Student: The target is kinesin light chain from Rotaria: MGDYSKALEFYEKSLKIKGKALPPNHPDLATSYNNIGLAYKNMGDYSKALEFYEKAHKIKEKALPPNHPSLATSYSNIGGVYDDMGDYSKALEFYEKDLEITKKALPPNHPDLATSYSNIGQVYNNMGDYSKALEFYEKDLEITKKALPPNHPDLATSYNNIGGVYDNMSDYSKALEFYEKSLKIKEKALPSNHPSLATSYNNIGMAYFGKGDYSKALSFLEKALLIKQKSLPPGHPSIKATKDKIDHVKKKM
The starting minibinder is: RRRVVLKFTGSNSDPFDADDGDVTATASSDGTLELVFDDPDEHSDSEMAFVFVPFIIELGGRLETEDGIVDFSDFEDFDEYLEYLKKLIRSQ

Predicted starting complex, target first:
Amino acid sequence: MGDYSKALEFYEKSLKIKGKALPPNHPDLATSYNNIGLAYKNMGDYSKALEFYEKAHKIKEKALPPNHPSLATSYSNIGGVYDDMGDYSKALEFYEKDLEITKKALPPNHPDLATSYSNIGQVYNNMGDYSKALEFYEKDLEITKKALPPNHPDLATSYNNIGGVYDNMSDYSKALEFYEKSLKIKEKALPSNHPSLATSYNNIGMAYFGKGDYSKALSFLEKALLIKQKSLPPGHPSIKATKDKIDHVKKKM
Amino acid sequence: RRRVVLKFTGSNSDPFDADDGDVTATASSDGTLELVFDDPDEHSDSEMAFVFVPFIIELGGRLETEDGIVDFSDFEDFDEYLEYLKKLIRSQ
Repeated sequence: MGDYSKALEFYEKSLKIKGKALPPNHPDLATSYNNIGLAYKNMGDYSKALEFYEKAHKIKEKALPPNHPSLATSYSNIGGVYDDMGDYSKALEFYEKDLEITKKALPPNHPDLATSYSNIGQVYNNMGDYSKALEFYEKDLEITKKALPPNHPDLATSYNNIGGVYDNMSDYSKALEFYEKSLKIKEKALPSNHPSLATSYNNIGMAYFGKGDYSKALSFLEKALLIKQKSLPPGHPSIKATKDKIDHVKKKM
Repeated sequence: RRRVVLKFTGSNSDPFDADDGDVTATASSDGTLELVFDDPDEHSDSEMAFVFVPFIIELGGRLETEDGIVDFSDFEDFDEYLEYLKKLIRSQ
């Protein structure tokens, strides 16, 4: 059993050292509470994640006027926890509060607005409402294309998200169209053994498998395996999972 | 004693020190995070990596590696990221 509590207790202790130099309700204290909340969220302790995100939110409410953009960040943090918990009704409630503030506070092509749309798209994708997921991810893509250069990593992320929705719909031709746009950007921007390429190769390989193109499926899954074997220790479950996928593809050939 | 050093790109956090009598953490203005474990035999590889996670988040998460700049979003999930981090720690 991992000792996640000890690691976060150490970080909380370092926060107390910093907090003694700051008054209550100082904005830097809210930032620290947000960082702790994110660590708990990544560990799957959603009760603690919400506790710290709410501490940060209360500091910001007291320190900032209503509808300040920093409050939008608080709402999106809380929405993300509810999305991970599978409480999509609450996730949408908080993400829509984020979107409302962000739309009013920022220009229409601001990257934070694209992030707000992407978060909502993710919730709808998790709910299986793929029509709404595409609607919001396409709003993200529209802004991201205008705001960023054509080889920017965030554009690769936007394409991958849309590909993922089509993949969930079993529209593998459309999934591949968007996954390959994402991969093209990543291959130009990243070294050949970068861990992010393994994810792209896996997604493309599984989409080819869904189409019944087992030769291409195998080729891409083997590329993913090579990177994972360099990135991860031998025997890691992700390496085994990729090998199991390869074996399954070979049986279909 | 075990000393582990990670370096980040684009960190905007102020330098800091923290010490709980077992682990010393030092974050420098050049994006360097150093952890010193006074008794490394009392920590599993997972425990050592988890001590890094909250500090990595505070420093912006853009970790400089021989495979390029990586963060959590470059991996399929947090477990994969954590295992990558453990491998980096072990290589020191």

Tutor: All structures and binding effects here are computed, not measured.

Student: Binder P54 touches target L8 and Y11, I57 touches target N35, L38 and A39, and E76 pairs with target K228. Will P54L+I57F+E76D bind worse?

Tutor: No, it is predicted to bind better and becomes the current lead. L54 adds target I36, F57 keeps the same partners, and D76 keeps the salt bridge while hydrogen-bonding to target T199. Fuller hydrophobic packing may help, though no replacement is isolated.

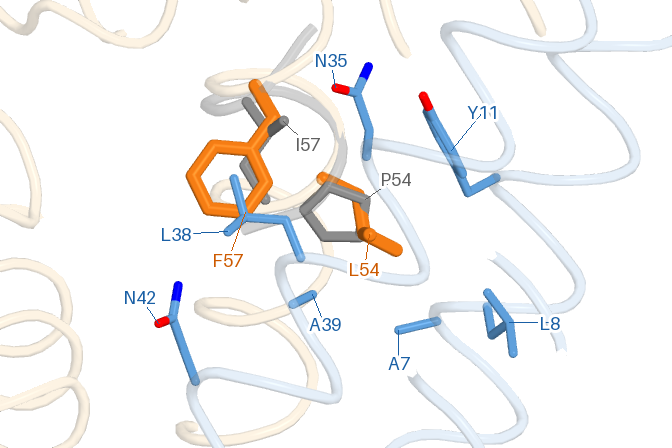
I57F and P54L near target L8, Y11 and L38, with old side chains gray, new ones orange and target residues blue. The close-ups each come from a single predicted structure, whose polar contacts are dashed; only those that persist from model to model count as bonds in the text.

Student: Binder S46 grazes target Y4; F50 contacts target Y4, A7, A39 and M43; F55, target F10, Y11 and S14; and V70, target H194 and P195. True or false: S46F+F50L+F55I+V70A costs binding.

Tutor: True, the predicted loss is large. F46 gains contacts, but L50 loses target A39 and M43, while I55 and A70 hardly reach the target. The smaller side chains probably leave gaps.

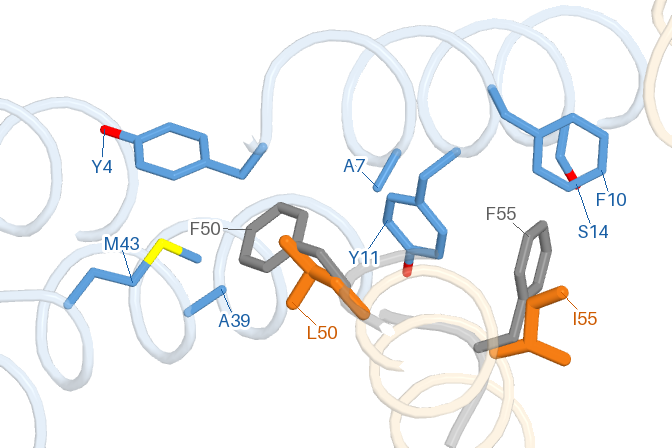
F50L and F55I near target Y4, F10 and M43.

Student: Binder S46 skims target Y4, and D79 hydrogen-bonds to target H236. Does S46W+D79Q attach better?

Tutor: No, less well in the prediction. W46 rests on target Y4, but Q79 loses the hydrogen bond, which may outweigh that packing.

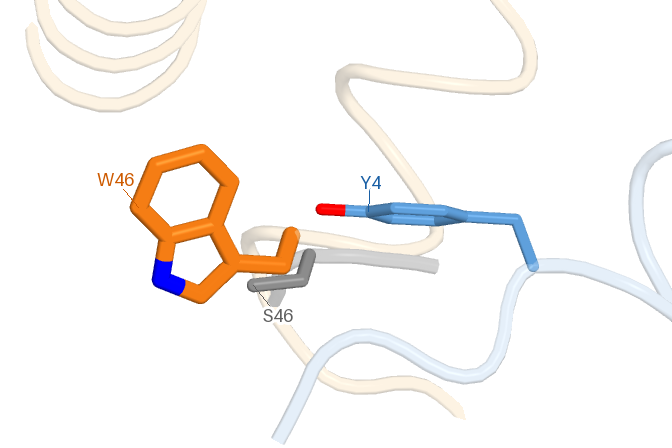
S46W beside target Y4.

Student: Binder A18 touches target S14, V23 touches target F10, and L54 and F55 share target Y11. How does A18R+V23D+L54F+F55W affect affinity?

Tutor: Predicted affinity decreases. F54 gains contacts, but W55 loses target F10, D23 puts charge against that ring, and R18 approaches target K18. Misplaced charges plausibly contribute.

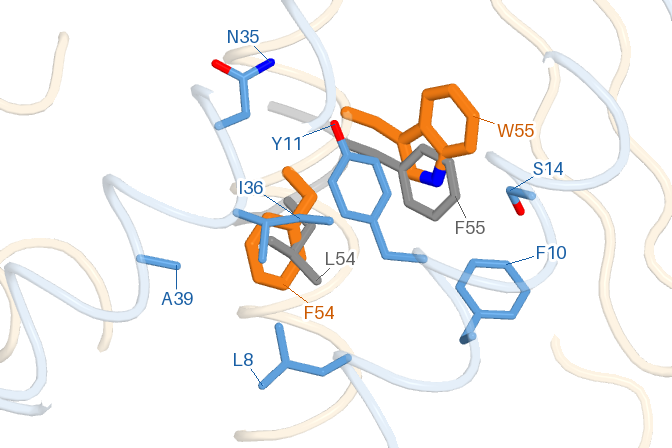
L54F and F55W near target F10, Y11 and I36.

Student: Binder E47 touches target K6, L54 meets target L8, Y11 and I36, and I69 and D74 contact target H194. Does E47D+L54F+I69K+D74L bind more or less avidly?

Tutor: Far less avidly, by prediction. The mutant has no reliable modelled placement, so contacts cannot explain why.

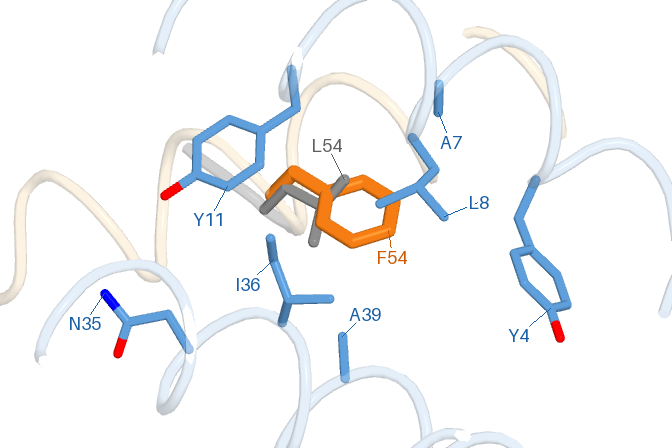
L54F near target L8, Y11 and I36.

Student: In the binder's second helix, F78 touches target N42 and M43, E80 pairs with target K228, Y84 touches target S231, and K87 hydrogen-bonds to the target backbone. Will F78M+E80Q+Y84E+K87E bind worse?

Tutor: Yes, far worse computationally, with no dependable bound structure. Removing two aromatic rings while changing charges may undermine this helix's fit.

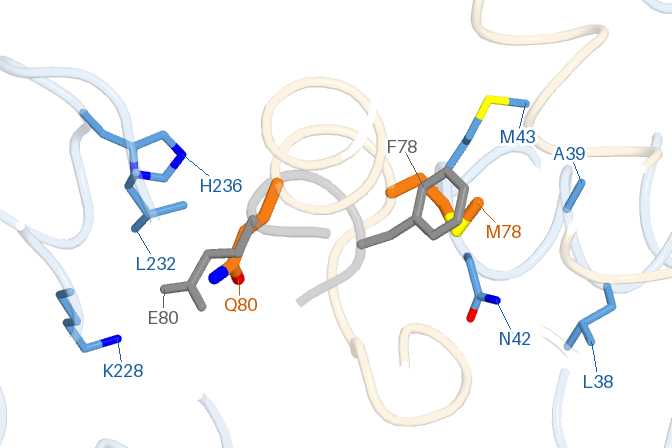
E80Q and F78M, overlaid on the current lead's pose, near target N42, M43 and K228.

Student: Binder loop residue S13 brushes target K18, while D74 lies against target H194 and S196. True or false: S13G+D74E sacrifices binding.

Tutor: True, much predicted binding is lost. G13 has no stable contact, and E74 retains only target S196. These modest changes don't fully explain the drop.

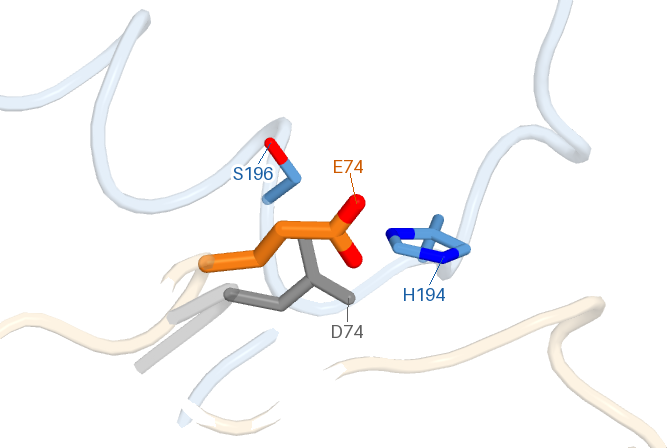
D74E beside target H194 and S196.

Student: Binder loop residues F72 and F75 rest on target L38 and P195, respectively. Does F72M+F75E attach better?

Tutor: No, it is expected to attach far less well, and its placement is uncertain. The rings may brace this loop against nonpolar surfaces that glutamate would suit poorly.

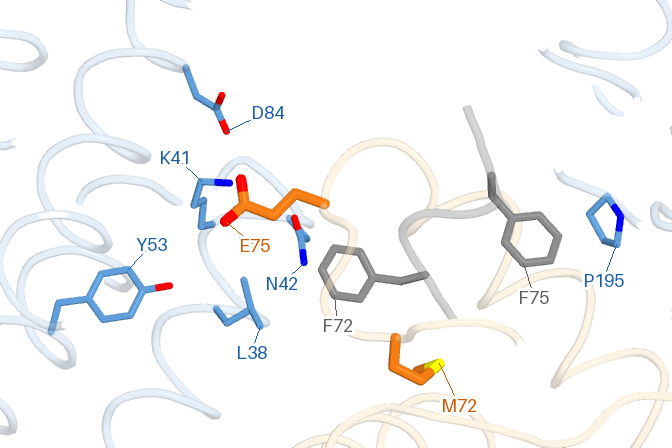
F75E and F72M, overlaid on the current lead's pose, near target L38 and P195.

Student: Binder S46 just reaches target Y4, and Y84 leans on target S231. Evaluate the effect of S46A+Y84N on affinity.

Tutor: Computed affinity falls sharply. A46 remains marginal, and N84 only skims target S231 and L232. Losing tyrosine's bulk is a plausible cause, though it isn't isolated.

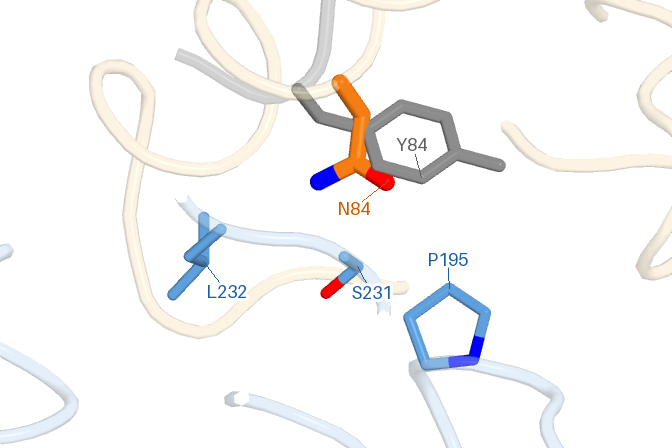
Y84N near target P195, S231 and L232.

Student: Binder F16, on a strand, touches target K18; L54 sits against target L8, Y11 and I36. Is binding more or less avid after F16E+L54Y?

Tutor: Much less avid, the prediction suggests. E16 makes no lasting contact despite its complementary charge. Y54 trades target L8 and I36 for F10 and a hydrogen bond to S14, perhaps fitting leucine's niche poorly.

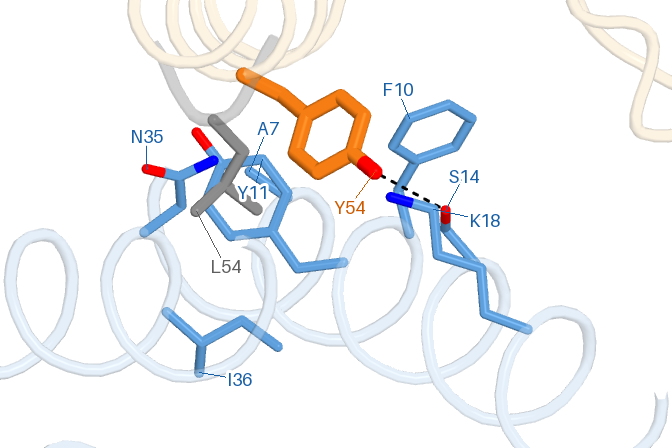
L54Y near target F10, Y11 and S14.

Student: Binder D17 grazes target I17, L54 occupies that niche, F72 touches target L38, and K87 bonds to the backbone of target K230 and L232. Will D17G+L54E+F72M+K87N bind worse?

Tutor: Yes, predicted binding is far worse, with no trustworthy arrangement. Burying glutamate among hydrophobic residues is one possible penalty.

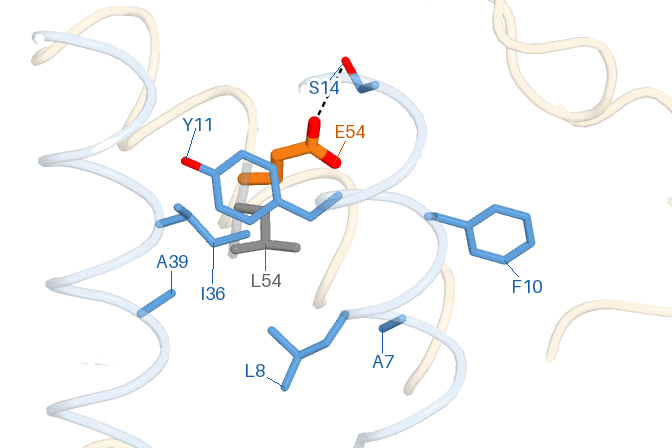
L54E near target L8, Y11 and I36.

Student: Binder F50 contacts target Y4, A7, A39 and M43, and V51 contacts target A7 and F10. True or false: F50M+V51L costs binding.

Tutor: False, it gains predicted binding and becomes the current lead. M50 keeps all but target A39, and L51 keeps both partners. Flexible methionine and larger leucine may fit more snugly together, though the contacts alone don't show why.

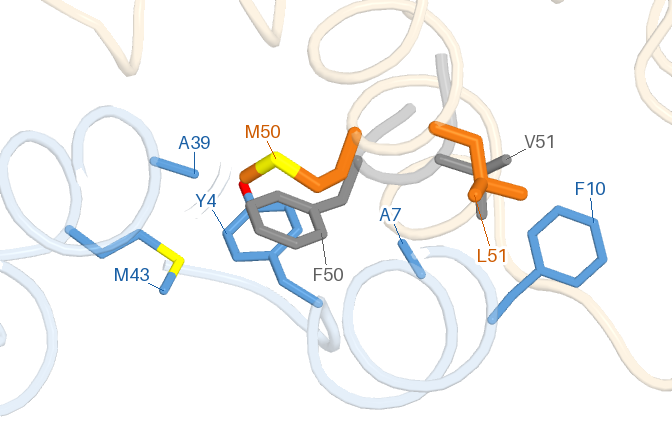
F50M and V51L near target Y4, A7, F10 and M43.

Student: Binder S46 now touches target G2 and Y4, while D76 bonds with target T199 and K228. Does S46I+D76Y attach better?

Tutor: No, modelled attachment is far weaker. I46 keeps target Y4, but Y76 merely brushes target T199, and both binder positions 76 and 80 lose their salt bridges to target K228. That lysine probably needs acidic partners.

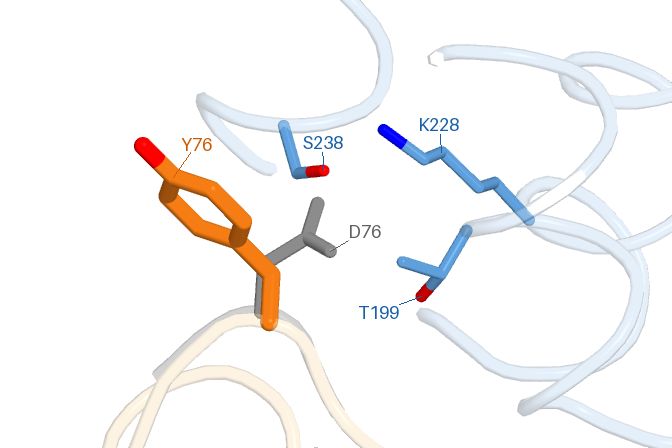
D76Y near target T199, K228 and S238.

Student: Binder M50 meets target Y4, A7 and M43, and L51 meets target A7 and F10. What does M50K+L51S do to affinity?

Tutor: Expected affinity decreases. K50 forms a salt bridge with target D3 but leaves A7 and M43, while S51 loses target F10. The new ion pair apparently cannot repay the lost hydrophobic packing.

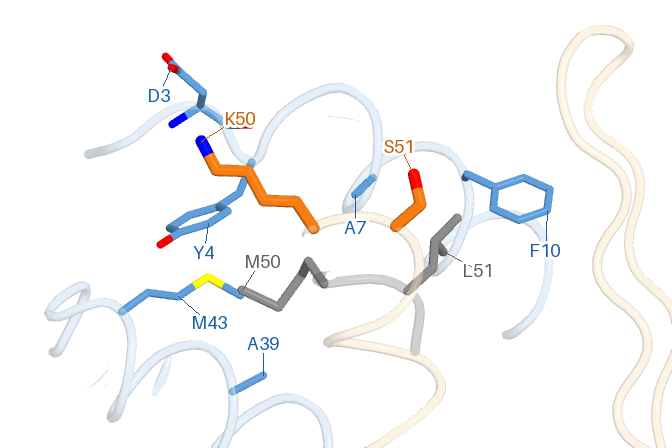
M50K and L51S near target D3, A7 and F10.

Student: Binder strand residues A18 and V23 touch target F10, A25 grazes it, and helical E47 touches target K6 and A7. Does A18I+V23I+A25V+E47Y bind more or less avidly?

Tutor: More avidly, by prediction, making this mutant the current lead. I18 shifts to target S14, the others keep their partners, and binder S44 gains a hydrogen bond to target D3. Beta-branched residues favor strands and tyrosine offers a broad packing surface; either could contribute.

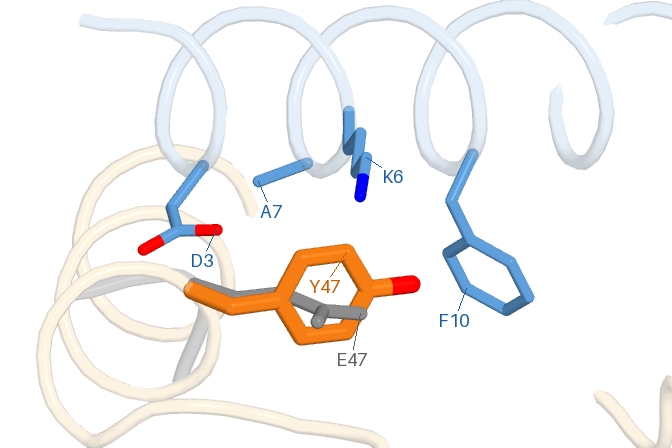
E47Y near target D3, K6 and A7.

Student: Binder S46 touches target Y4; E58 bonds with target Y11, S32 and K18; E80 pairs with target K228; and E83 touches target H236. Will S46L+E58F+E80Q+E83T bind worse?

Tutor: Yes, far worse in the prediction. F58 lies against target Y11, L15 and T31 without the polar bonds, and Q80 loses its salt bridge. Extra packing by L46 and T83 seemingly cannot compensate.

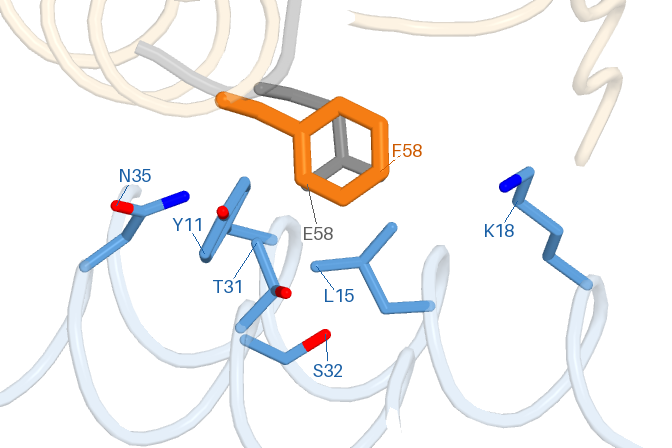
E58F near target Y11, K18 and S32.

Student: Which design is best overall?

Tutor: The one carrying A18I+V23I+A25V+E47Y+F50M+V51L+P54L+I57F+E76D, predicted to bind far better than the start: RRRVVLKFTGSNSDPFDIDDGDITVTASSDGTLELVFDDPDEHSDSYMAMLFVLFIFELGGRLETEDGIVDFSDFDDFDEYLEYLKKLIRSQ

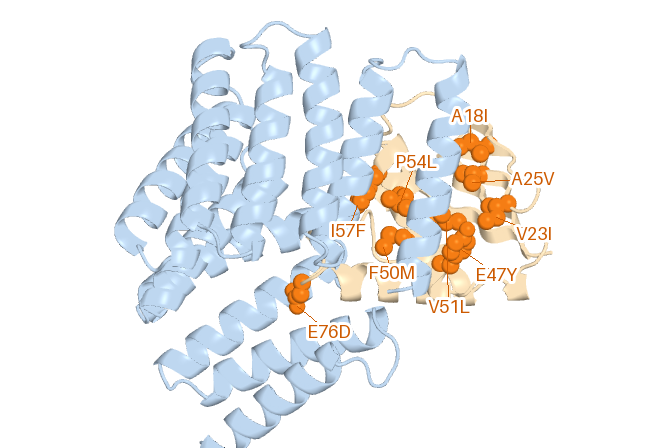
The final complex, with the target pale blue, the binder pale orange and side chains differing from the start as orange spheres.

Student: What does this target want from a binder?

Tutor: The predictions favor a hydrophobic face on the binder's first helix, with M50, L51, L54, F55 and F57 covering the target patch around Y4, A7, F10, Y11 and L38. Binder Y47 and branched nonpolar strand residues flank it, and E58 supplies polar bonds to target Y11, S32 and K18.

Elsewhere, they favor binder acids at 76 and 80 facing target K228, aspartates at 74 and 79, aromatic rings at 72, 75, 78 and 84, and K87 reaching the target backbone.

They disfavor mutants that put charge into hydrophobic contacts, place aromatics at binder position 54, shrink F55 or Y84, or trade salt bridges for bulk. Since the replacements come in groups, each single-position preference remains an inference.